The binder, an antibody Fv, covers a surface of strands, loops and a short helical stretch on adenosylmethionine--8-amino-7-oxononanoate transaminase from Planctomycetia. The helix contributes nonpolar side chains, the strands are mixed in character, and the loops carry several glutamates.

Target sequence, possibly one domain of the protein: MAAKLVGSITAISESGDLISDISHDQLADAPRDEKTTITCDEHRTLGIYPADHQQPEMTYVAVMGGSGFLELCIVGESAAAFLGIRPGAKVEISW

Starting Fv: VH: QVQLQESGPGLVKPSETLSLTCTVSGFSVGDSNLHWVRQAPGKGLEWLGVIFPSGRTHYNTPFTSRLTISVDTSKNQFSLKLSSVTAADTAVYYCARMKGFVLDHWGQGTLVTVSS VL: EIVLTQSPDFQSVTPKEKVTITCRASQSVVFQLHWYQQKPDQSPKLLIKHAEKLESGIPSRFSGSGSGTDFTLTINSLEAEDAATYYCQQAHSAPLTFGQGTKLEIK

The predicted pose of the binder on its target:
């Protein structure tokens, strides 16, 4: 049986990153590699990256950032604007 | 009712600057990722670049020294300038809006011919 | 830069047949692979977004699949109006790139 966590987007940072209510502790058992799928609205990505990742410009990444919560980011741009995602959107993590 | 329409001269002389305008309706140029794509006759699609709501641009590598994309929010338009053109720049030029990762609306395209 | 290689470049097909077009990326694009249809003298039209999601208003005979590097566009029962050139496009990272195109003609 695949594991699943459900949360929501609660805030947008000044740089436009989407901040969820899914904490580091809730993700303790989730693999950080491509076995883990992150879904928000129609947009999916794979893996959970550290804050100091080196992903290319325009790449959509899920990050365990300085907020202590899972964040959805577009490298170099606002994820909220780019993806059209607003606070209240459902976030689903599965592996 | 999102619409984009390209306009500009259909003929440009070699070494001069190709200049096009995209007029949009149904959305604000200031709120969208706006792209230029071209297609040489009988060839495939070639991405030229994007301008983001922040005003940042990203140009495809072959065009970084020749291409400028800019926005005029008061007219709800964005534009392309490509300097030092040659016959290789003859193409249909499209403007397009990106929503998420997808170019969901395209202009109808305008042919620009580079010829003496 | 991520290179997208489509196969085949050209196919002459009979109506009602199943058509499969592949797109291979030089590195993973995760799910950011989109398919466009272009008829002569028209702008490209979005068919499939995010590898597999059918765009609104597109007939259900079109479908897409794949993730990572290998993607497929399928036309389950070809109709005459499907004669066109098909492009895959990645938006995983800049620069955005298109496949070289696949031209379908009716036999």
């Amino acid at each position: 049986m695949a594991a699943k966590l459900v949360g929501s987007i609660t805030a947008i940072s000044e740089s436009g990153d989407l901040i969820s209510d899914i904490s580091h502790d809730q993700l303790a058992d989730a693999p950080r590699d491509e076995k883990t799928t992150i879904t928000c609205d129609e947009h999916r990505t794979l893996g959970i990256y550290p804050a100091d990742h080196q992903q290319p410009e325009m790449t959509y990444v899920a990050v365990m950032g300085g907020s202590g919560f899972l964040e959805l980011c577009i490298v170099g741009e606002s994820a909220a604007a780019f993806l059209g995602i607003r606070p209240g959107a459902k976030v689903e993590i599965s592996w | 009712q999102v619409q984009l329409q390209e306009s500009g001269p259909g003929l440009v002389k070699p070494s001069e600057t190709l200049s096009l305008t995209c007029t949009v309706s149904g959305f604000s140029v200031g709120d969208s990722n706006l792209h230029w794509v071209r297609q040489a006759p009988g060839k495939g699609l070639e991405w030229l670049g994007v301008i983001f709501p922040s005003g940042r641009t990203h140009y495809n590598t072959p065009f970084t020294s020749r291409l400028t994309i800019s926005v005029d929010t008061s007219k709800n338009q964005f534009s392309l300038k490509l300097s030092s053109v040659t016959a290789a720049d003859t193409a249909v030029y499209y403007c397009a809006r990106m929503k998420g990762f997808v170019l969901d609306h395209w202009g109808q395209g305008t042919l620009v011919t580079v010829s003496s | 830069e991520i290179v997208l290689t489509q196969s085949p470049d050209f196919q002459s097909v009979t109506p009602k047949e199943k058509v499969t077009i592949t797109c291979r990326a030089s590195q993973s694009v995760v799910f950011q692979l989109h398919w466009y249809q272009q008829k002569p003298d028209q702008s490209p039209k979005l068919l499939i977004k995010h590898a597999e999601k059918l765009e609104s208003g597109i007939p259900s005979r079109f479908s897409g699949s794949g993730s990572g590097t290998d993607f497929t566009l399928t036309i389950n029962s070809l109709e005459a109006e499907d004669a066109a050139t098909y492009y895959c496009q990645q938006a995983h990272s800049a620069p955005l790139t298109f496949g070289q195109g696949t031209k379908l003609e009716i036999k």

All structures and mutation effects here come from computation, not from experiment. Numbering is sequential along each chain and follows no antibody scheme. Binder residues are marked VH or VL, and unmarked residues are the target's. Each trial is made on, and compared with, the baseline, the best design up to that point.

Trial 1 makes VH N33->H in CDR-H1, where the asparagine rests against F82 on the target helix. The variant is expected to show binding on par with the baseline, which stays as it is. Histidine keeps that contact, while VH F52 loses its own contact with F82 at no apparent cost.

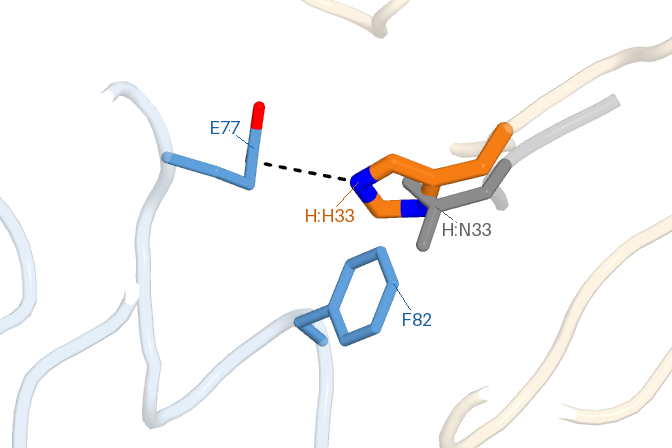
VH N33->H near E77 and F82, with the old side chain gray, the new one orange and target residues blue. The close-ups each come from a single predicted structure, whose polar contacts are dashed; the discussion ignores those that don't recur across predictions.

Trial 2 makes VH P53->L in CDR-H2, where the proline has no lasting contact with the target. This variant is predicted to be a far stronger binder and becomes the baseline. Leucine reaches A81. Elsewhere, VH S54 gains a hydrogen bond to E77, VH H58 gains one to E57, and VH M98 meets M58. Removing proline's backbone constraint may let the whole loop settle against the target.

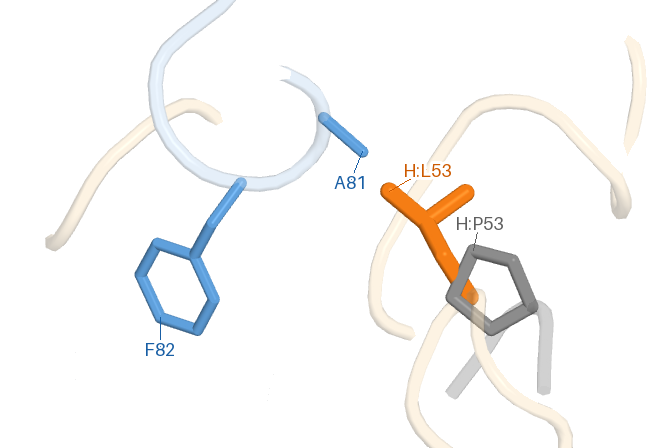
VH P53->L with target A81 and F82.

For trial 3, let's talk about VL K53->H, which replaces a CDR-L2 lysine salt-bridged to E42. It leaves predicted binding about the same and is not kept. Histidine only grazes E42 and R44, suggesting that the bridge adds little.

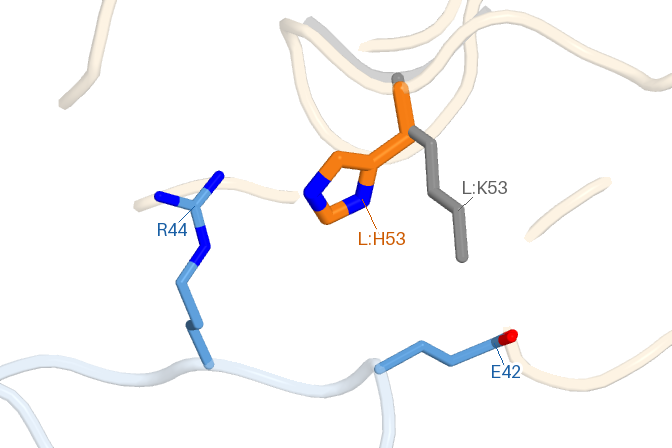
VL K53->H with target E42 and R44.

Trial 4 combines VH R56->Y and VL K49->H. The CDR-H2 arginine forms salt bridges with E57 and E77 and a hydrogen bond to the G76 backbone, while the framework lysine just brushes E42. The pair is worth a look, because it greatly impairs modelled binding; it is dropped. Tyrosine scarcely reaches E77, and histidine makes no stable contact. An uncharged ring probably suits the space between the glutamates poorly, though neither mutation is isolated.

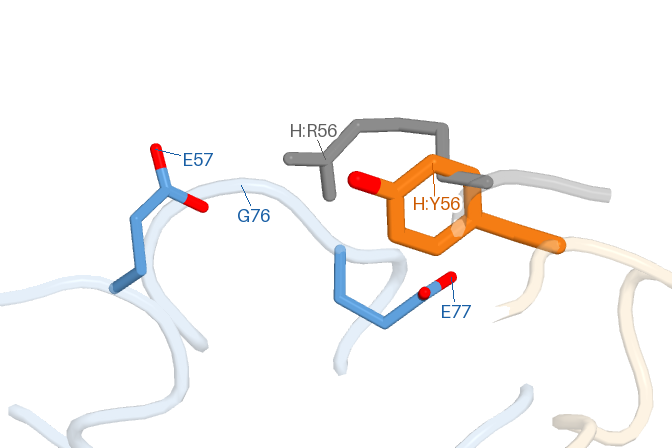
VH R56->Y with target E57, G76 and E77.

Trial 5 makes VH F52->H in CDR-H2, where the phenyl ring lies against M58, E77 and F82. The variant is predicted to show far weaker binding than the baseline and is set aside. Histidine keeps M58 and hydrogen-bonds to E77, but loses F82, and both VH S54 and VH R56 lose their bonds to E77. The polar ring seems to disrupt its neighbours' hold on that glutamate.

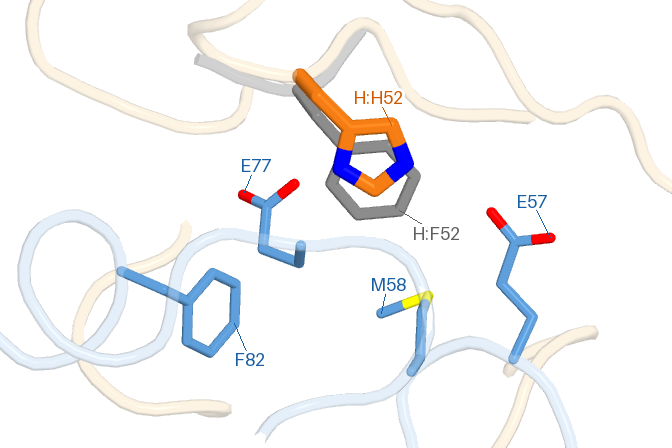
VH F52->H with target E57, M58, E77 and F82.

Trial 6 makes VH L53->I, at the leucine touching A81. This variant is predicted to be about equal to the baseline in binding, so leucine stays. Isoleucine also meets A81, and the branching of the side chain appears unimportant.

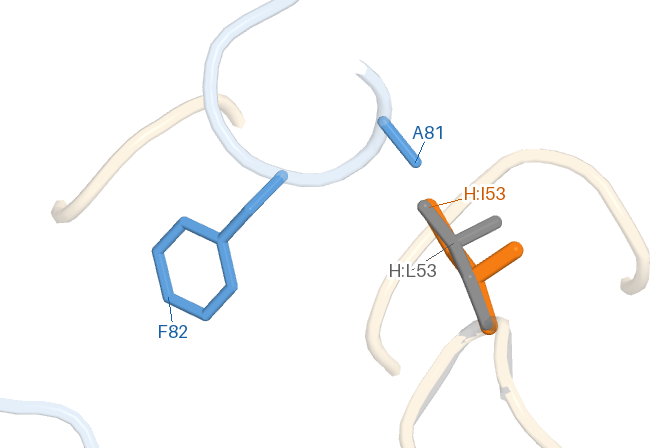
VH L53->I with target A81 and F82.

Trial 7 turns to VL V30->A in CDR-L1, where valine sits against the strand residues T45 and L46. It helps predicted binding and joins the baseline. Alanine keeps only L46, but VL F31 gains T37, VL Q32 hydrogen-bonds to the R44 backbone, and VL H92 settles against T59. The smaller side chain plausibly lets VL lie closer to the strands.

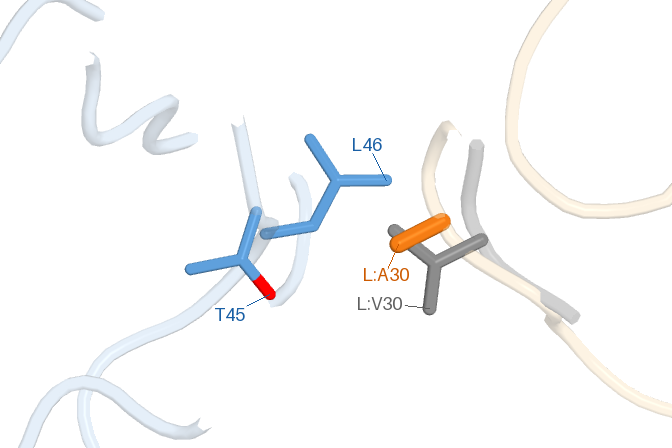
VL V30->A with target T45 and L46.

Trial 8 makes VH F52->N, removing the ring that contacts M58, E77 and F82. The mutation is worth a look, because it sharply impairs computed binding; phenylalanine stays. Asparagine touches and hydrogen-bonds to E77 but gives up M58 and F82. The bonds from VH S54 and VH R56 to E77 disappear, and VH H58 trades its hydrogen bond to E57 for contact with M58. A small amide probably can neither fill this space nor support the surrounding polar network.

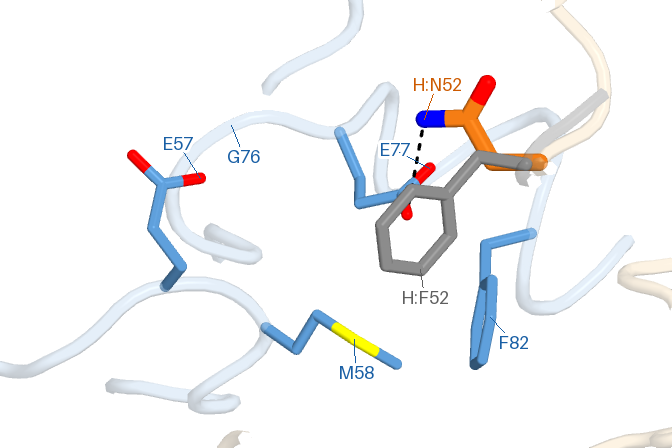
VH F52->N with target E57, M58, G76, E77 and F82.

Trial 9 makes VH L53->Q, again replacing the leucine on A81. The variant is expected to bind on par with the baseline and is not adopted. Glutamine hardly reaches A81, which suggests that the earlier gain here owes more to losing proline than to a hydrophobic contact.

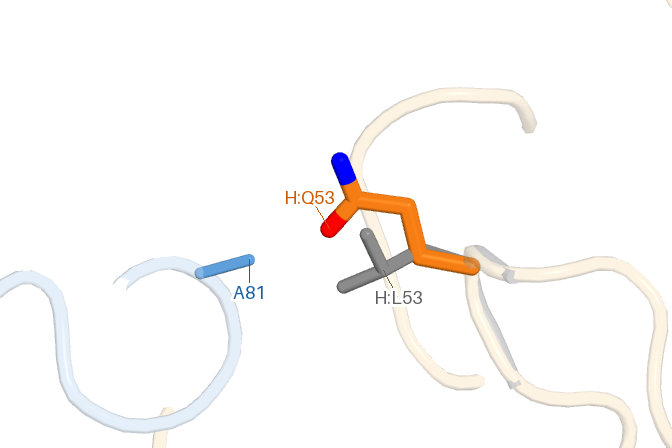
VH L53->Q with target A81.

Trial 10 combines VH N33->D and VH F52->Y. Both original residues touch F82, and the phenylalanine also meets M58 and E77. This variant is predicted to be a weaker binder than the baseline, and neither mutation is kept. Aspartate retains F82 but puts a negative charge near E77. Tyrosine contacts E57, M58 and E77, hydrogen-bonding to E57, but leaves F82. VH S54 and VH R56 lose their bonds to E77, and VL Q32 loses its bond to R44. Charge repulsion, the added hydroxyl or both could be responsible.

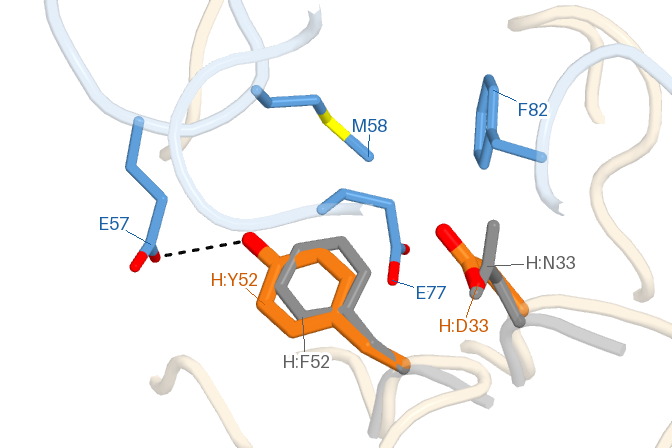
VH F52->Y and VH N33->D with target E57, M58, E77 and F82.

For trial 11, let's talk about VH R56->Y with VL E52->L. The arginine engages E57, G76 and E77, and the CDR-L2 glutamate forms a salt bridge with R44. The pair severely hurts predicted binding and is dropped. Tyrosine lies against E57, leucine only skims R44, and VH S54 and VH H58 lose contacts with E77 and E57 respectively. Losing charge pairs on both chains likely outweighs a new VL K53 bridge to E42 and a backbone bond between VL H92 and T59.

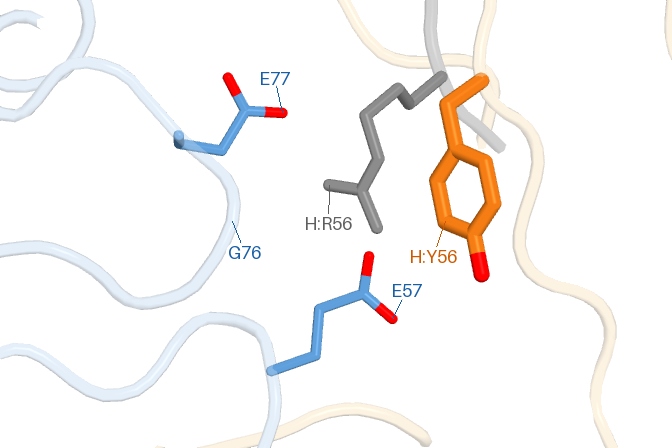
VH R56->Y with target E57, G76 and E77.

Trial 12 makes VH G100->V in CDR-H3, where glycine lightly touches H43 and F82. The mutation merits a look, because it impairs modelled binding; glycine stays. Valine presses against H43 and VL K53 gains a hydrogen bond to the E42 backbone, but VL Q32 loses its bond to R44. The added bulk may shift the neighbouring loops, or the backbone may need glycine's flexibility.

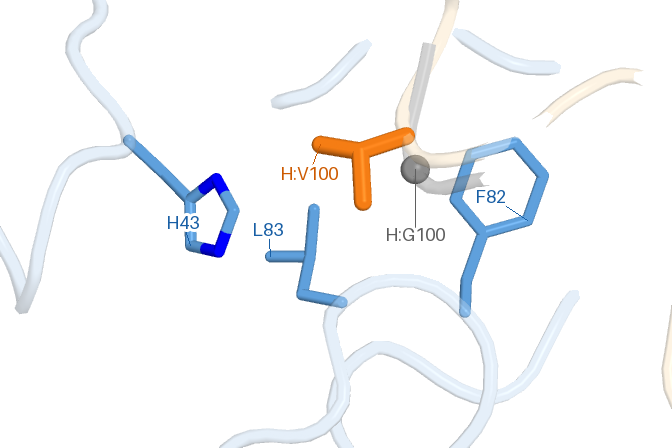
VH G100->V with target H43, F82 and L83.

Trial 13 makes VL A91->G in CDR-L3, where alanine is in marginal contact with M58. The variant is expected to show binding similar to the baseline, which is retained. Glycine is just as marginal. VH F101 gains H43 while VL H92 loses its hydrogen bond to T59, changes that may offset each other.

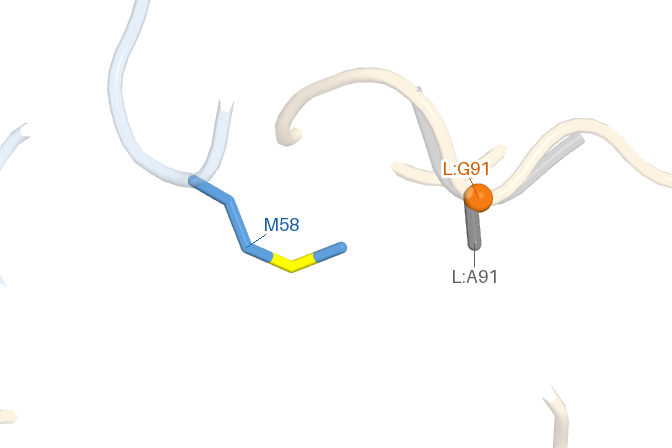
VL A91->G with target M58.

Trial 14 combines VH L53->Y and VH F101->M. The leucine touches A81, and the CDR-H3 phenylalanine sits among Y60, I74, F82 and L83. This variant is predicted to be little different from the baseline in binding and is not carried forward. Tyrosine keeps A81 and hydrogen-bonds to the S78 backbone, while methionine keeps all of the patch except F82. Both sites appear tolerant, although opposing effects could be cancelling.

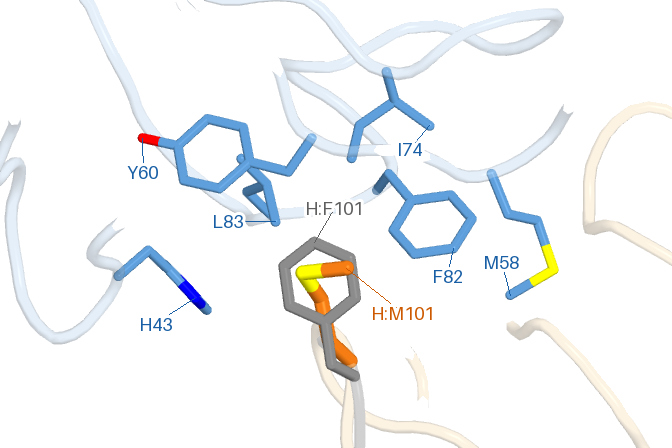
VH F101->M with target H43, M58, Y60, I74, F82 and L83.

Trial 15 turns to VH F101->L with VL E52->D. The phenylalanine contacts Y60, I74, F82 and L83, and the glutamate pairs with R44. Together the mutations help predicted binding, and both enter the baseline. Leucine holds Y60, F82 and L83, and aspartate preserves the salt bridge. VL A30 picks up T45, while VL K53 comes near the similarly charged R44. Smaller side chains of similar chemistry may allow a closer fit, but neither mutation can be credited alone.

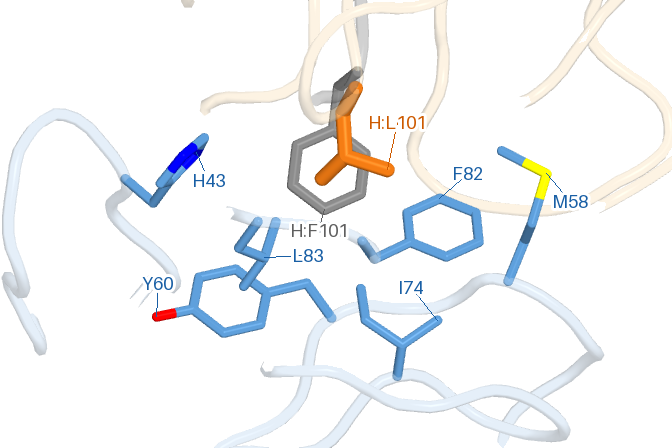
VH F101->L with target H43, M58, Y60, I74, F82 and L83.

Trial 16 makes VL K53->L, removing the positive charge now close to R44. The mutation is worth a look, because it hardly moves computed binding; lysine stays. Leucine only brushes E42, and the repulsion it relieves is presumably minor.

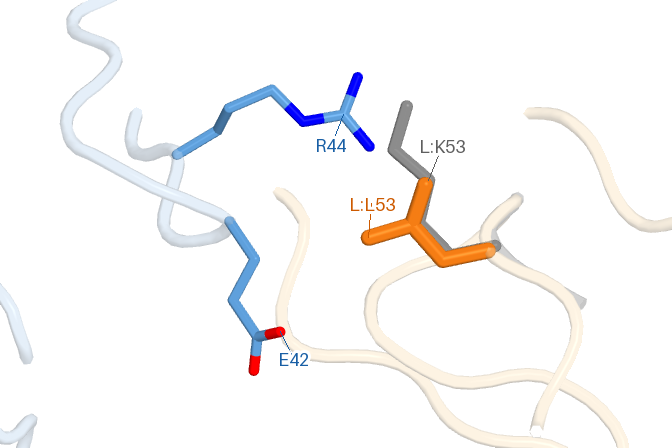
VL K53->L with target E42 and R44.

Trial 17 combines VH R56->S and VL F31->Y. The arginine bonds to E57, E77 and the G76 backbone, and the CDR-L1 phenylalanine covers T37, R44, T45 and L46. The variant is expected to show binding on par with the baseline and is not kept. Serine scarcely reaches E77, tyrosine keeps R44 and L46, and VH G100 gains a backbone hydrogen bond with F82. The contacts do not readily explain why losing the salt bridges costs so little. Serine may fit where tyrosine does not, or the VL mutation may compensate.

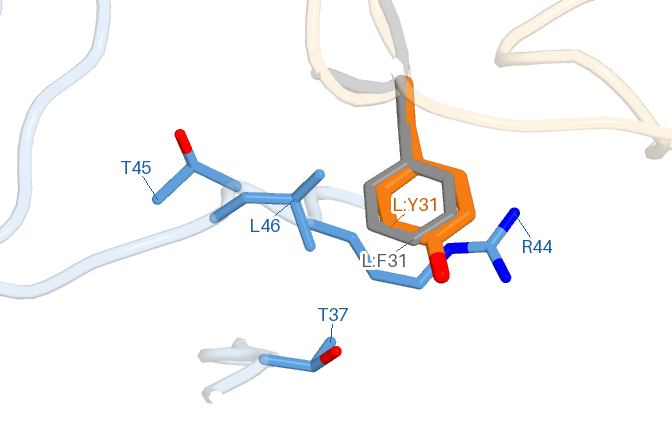
VL F31->Y with target T37, R44, T45 and L46.

The best design overall carries VH P53->L, VH F101->L, VL V30->A and VL E52->D. It is predicted to bind far better than the starting Fv, and its interface is modelled with confidence.

Final Fv: VH: QVQLQESGPGLVKPSETLSLTCTVSGFSVGDSNLHWVRQAPGKGLEWLGVIFLSGRTHYNTPFTSRLTISVDTSKNQFSLKLSSVTAADTAVYYCARMKGLVLDHWGQGTLVTVSS VL: EIVLTQSPDFQSVTPKEKVTITCRASQSVAFQLHWYQQKPDQSPKLLIKHADKLESGIPSRFSGSGSGTDFTLTINSLEAEDAATYYCQQAHSAPLTFGQGTKLEIK

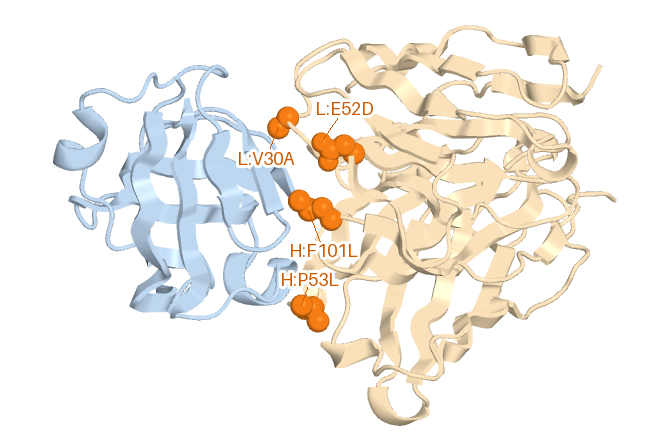
The whole final complex, with the target pale blue, the binder pale orange and side chains that differ from the start as orange spheres.

On VH, the predictions favor phenylalanine at position 52, against M58, E77 and F82, with VH S54, VH R56 and VH H58 offering polar partners to E57 and E77. Arginine is the safer choice at VH 56, although serine is tolerated in one pairing. VH 53 accepts varied side chains in place of proline. VH 101 suits a hydrophobic residue for the Y60, F82 and L83 patch, with glycine beside it at VH 100.

On VL, they favor a small residue at position 30, an aromatic ring at 31 over the strands, and an acid at 52 facing R44; the best combination has aspartate there and leucine at VH 101. VL 53 and VL 91 matter little among the residues tried. The predictions argue against proline at VH 53, polar replacements at VH 52 and valine at VH 100. On the evidence of paired mutations only, they also disfavor tyrosine at VH 56, an acid at VH 33 near E77, and loss of the acid at VL 52.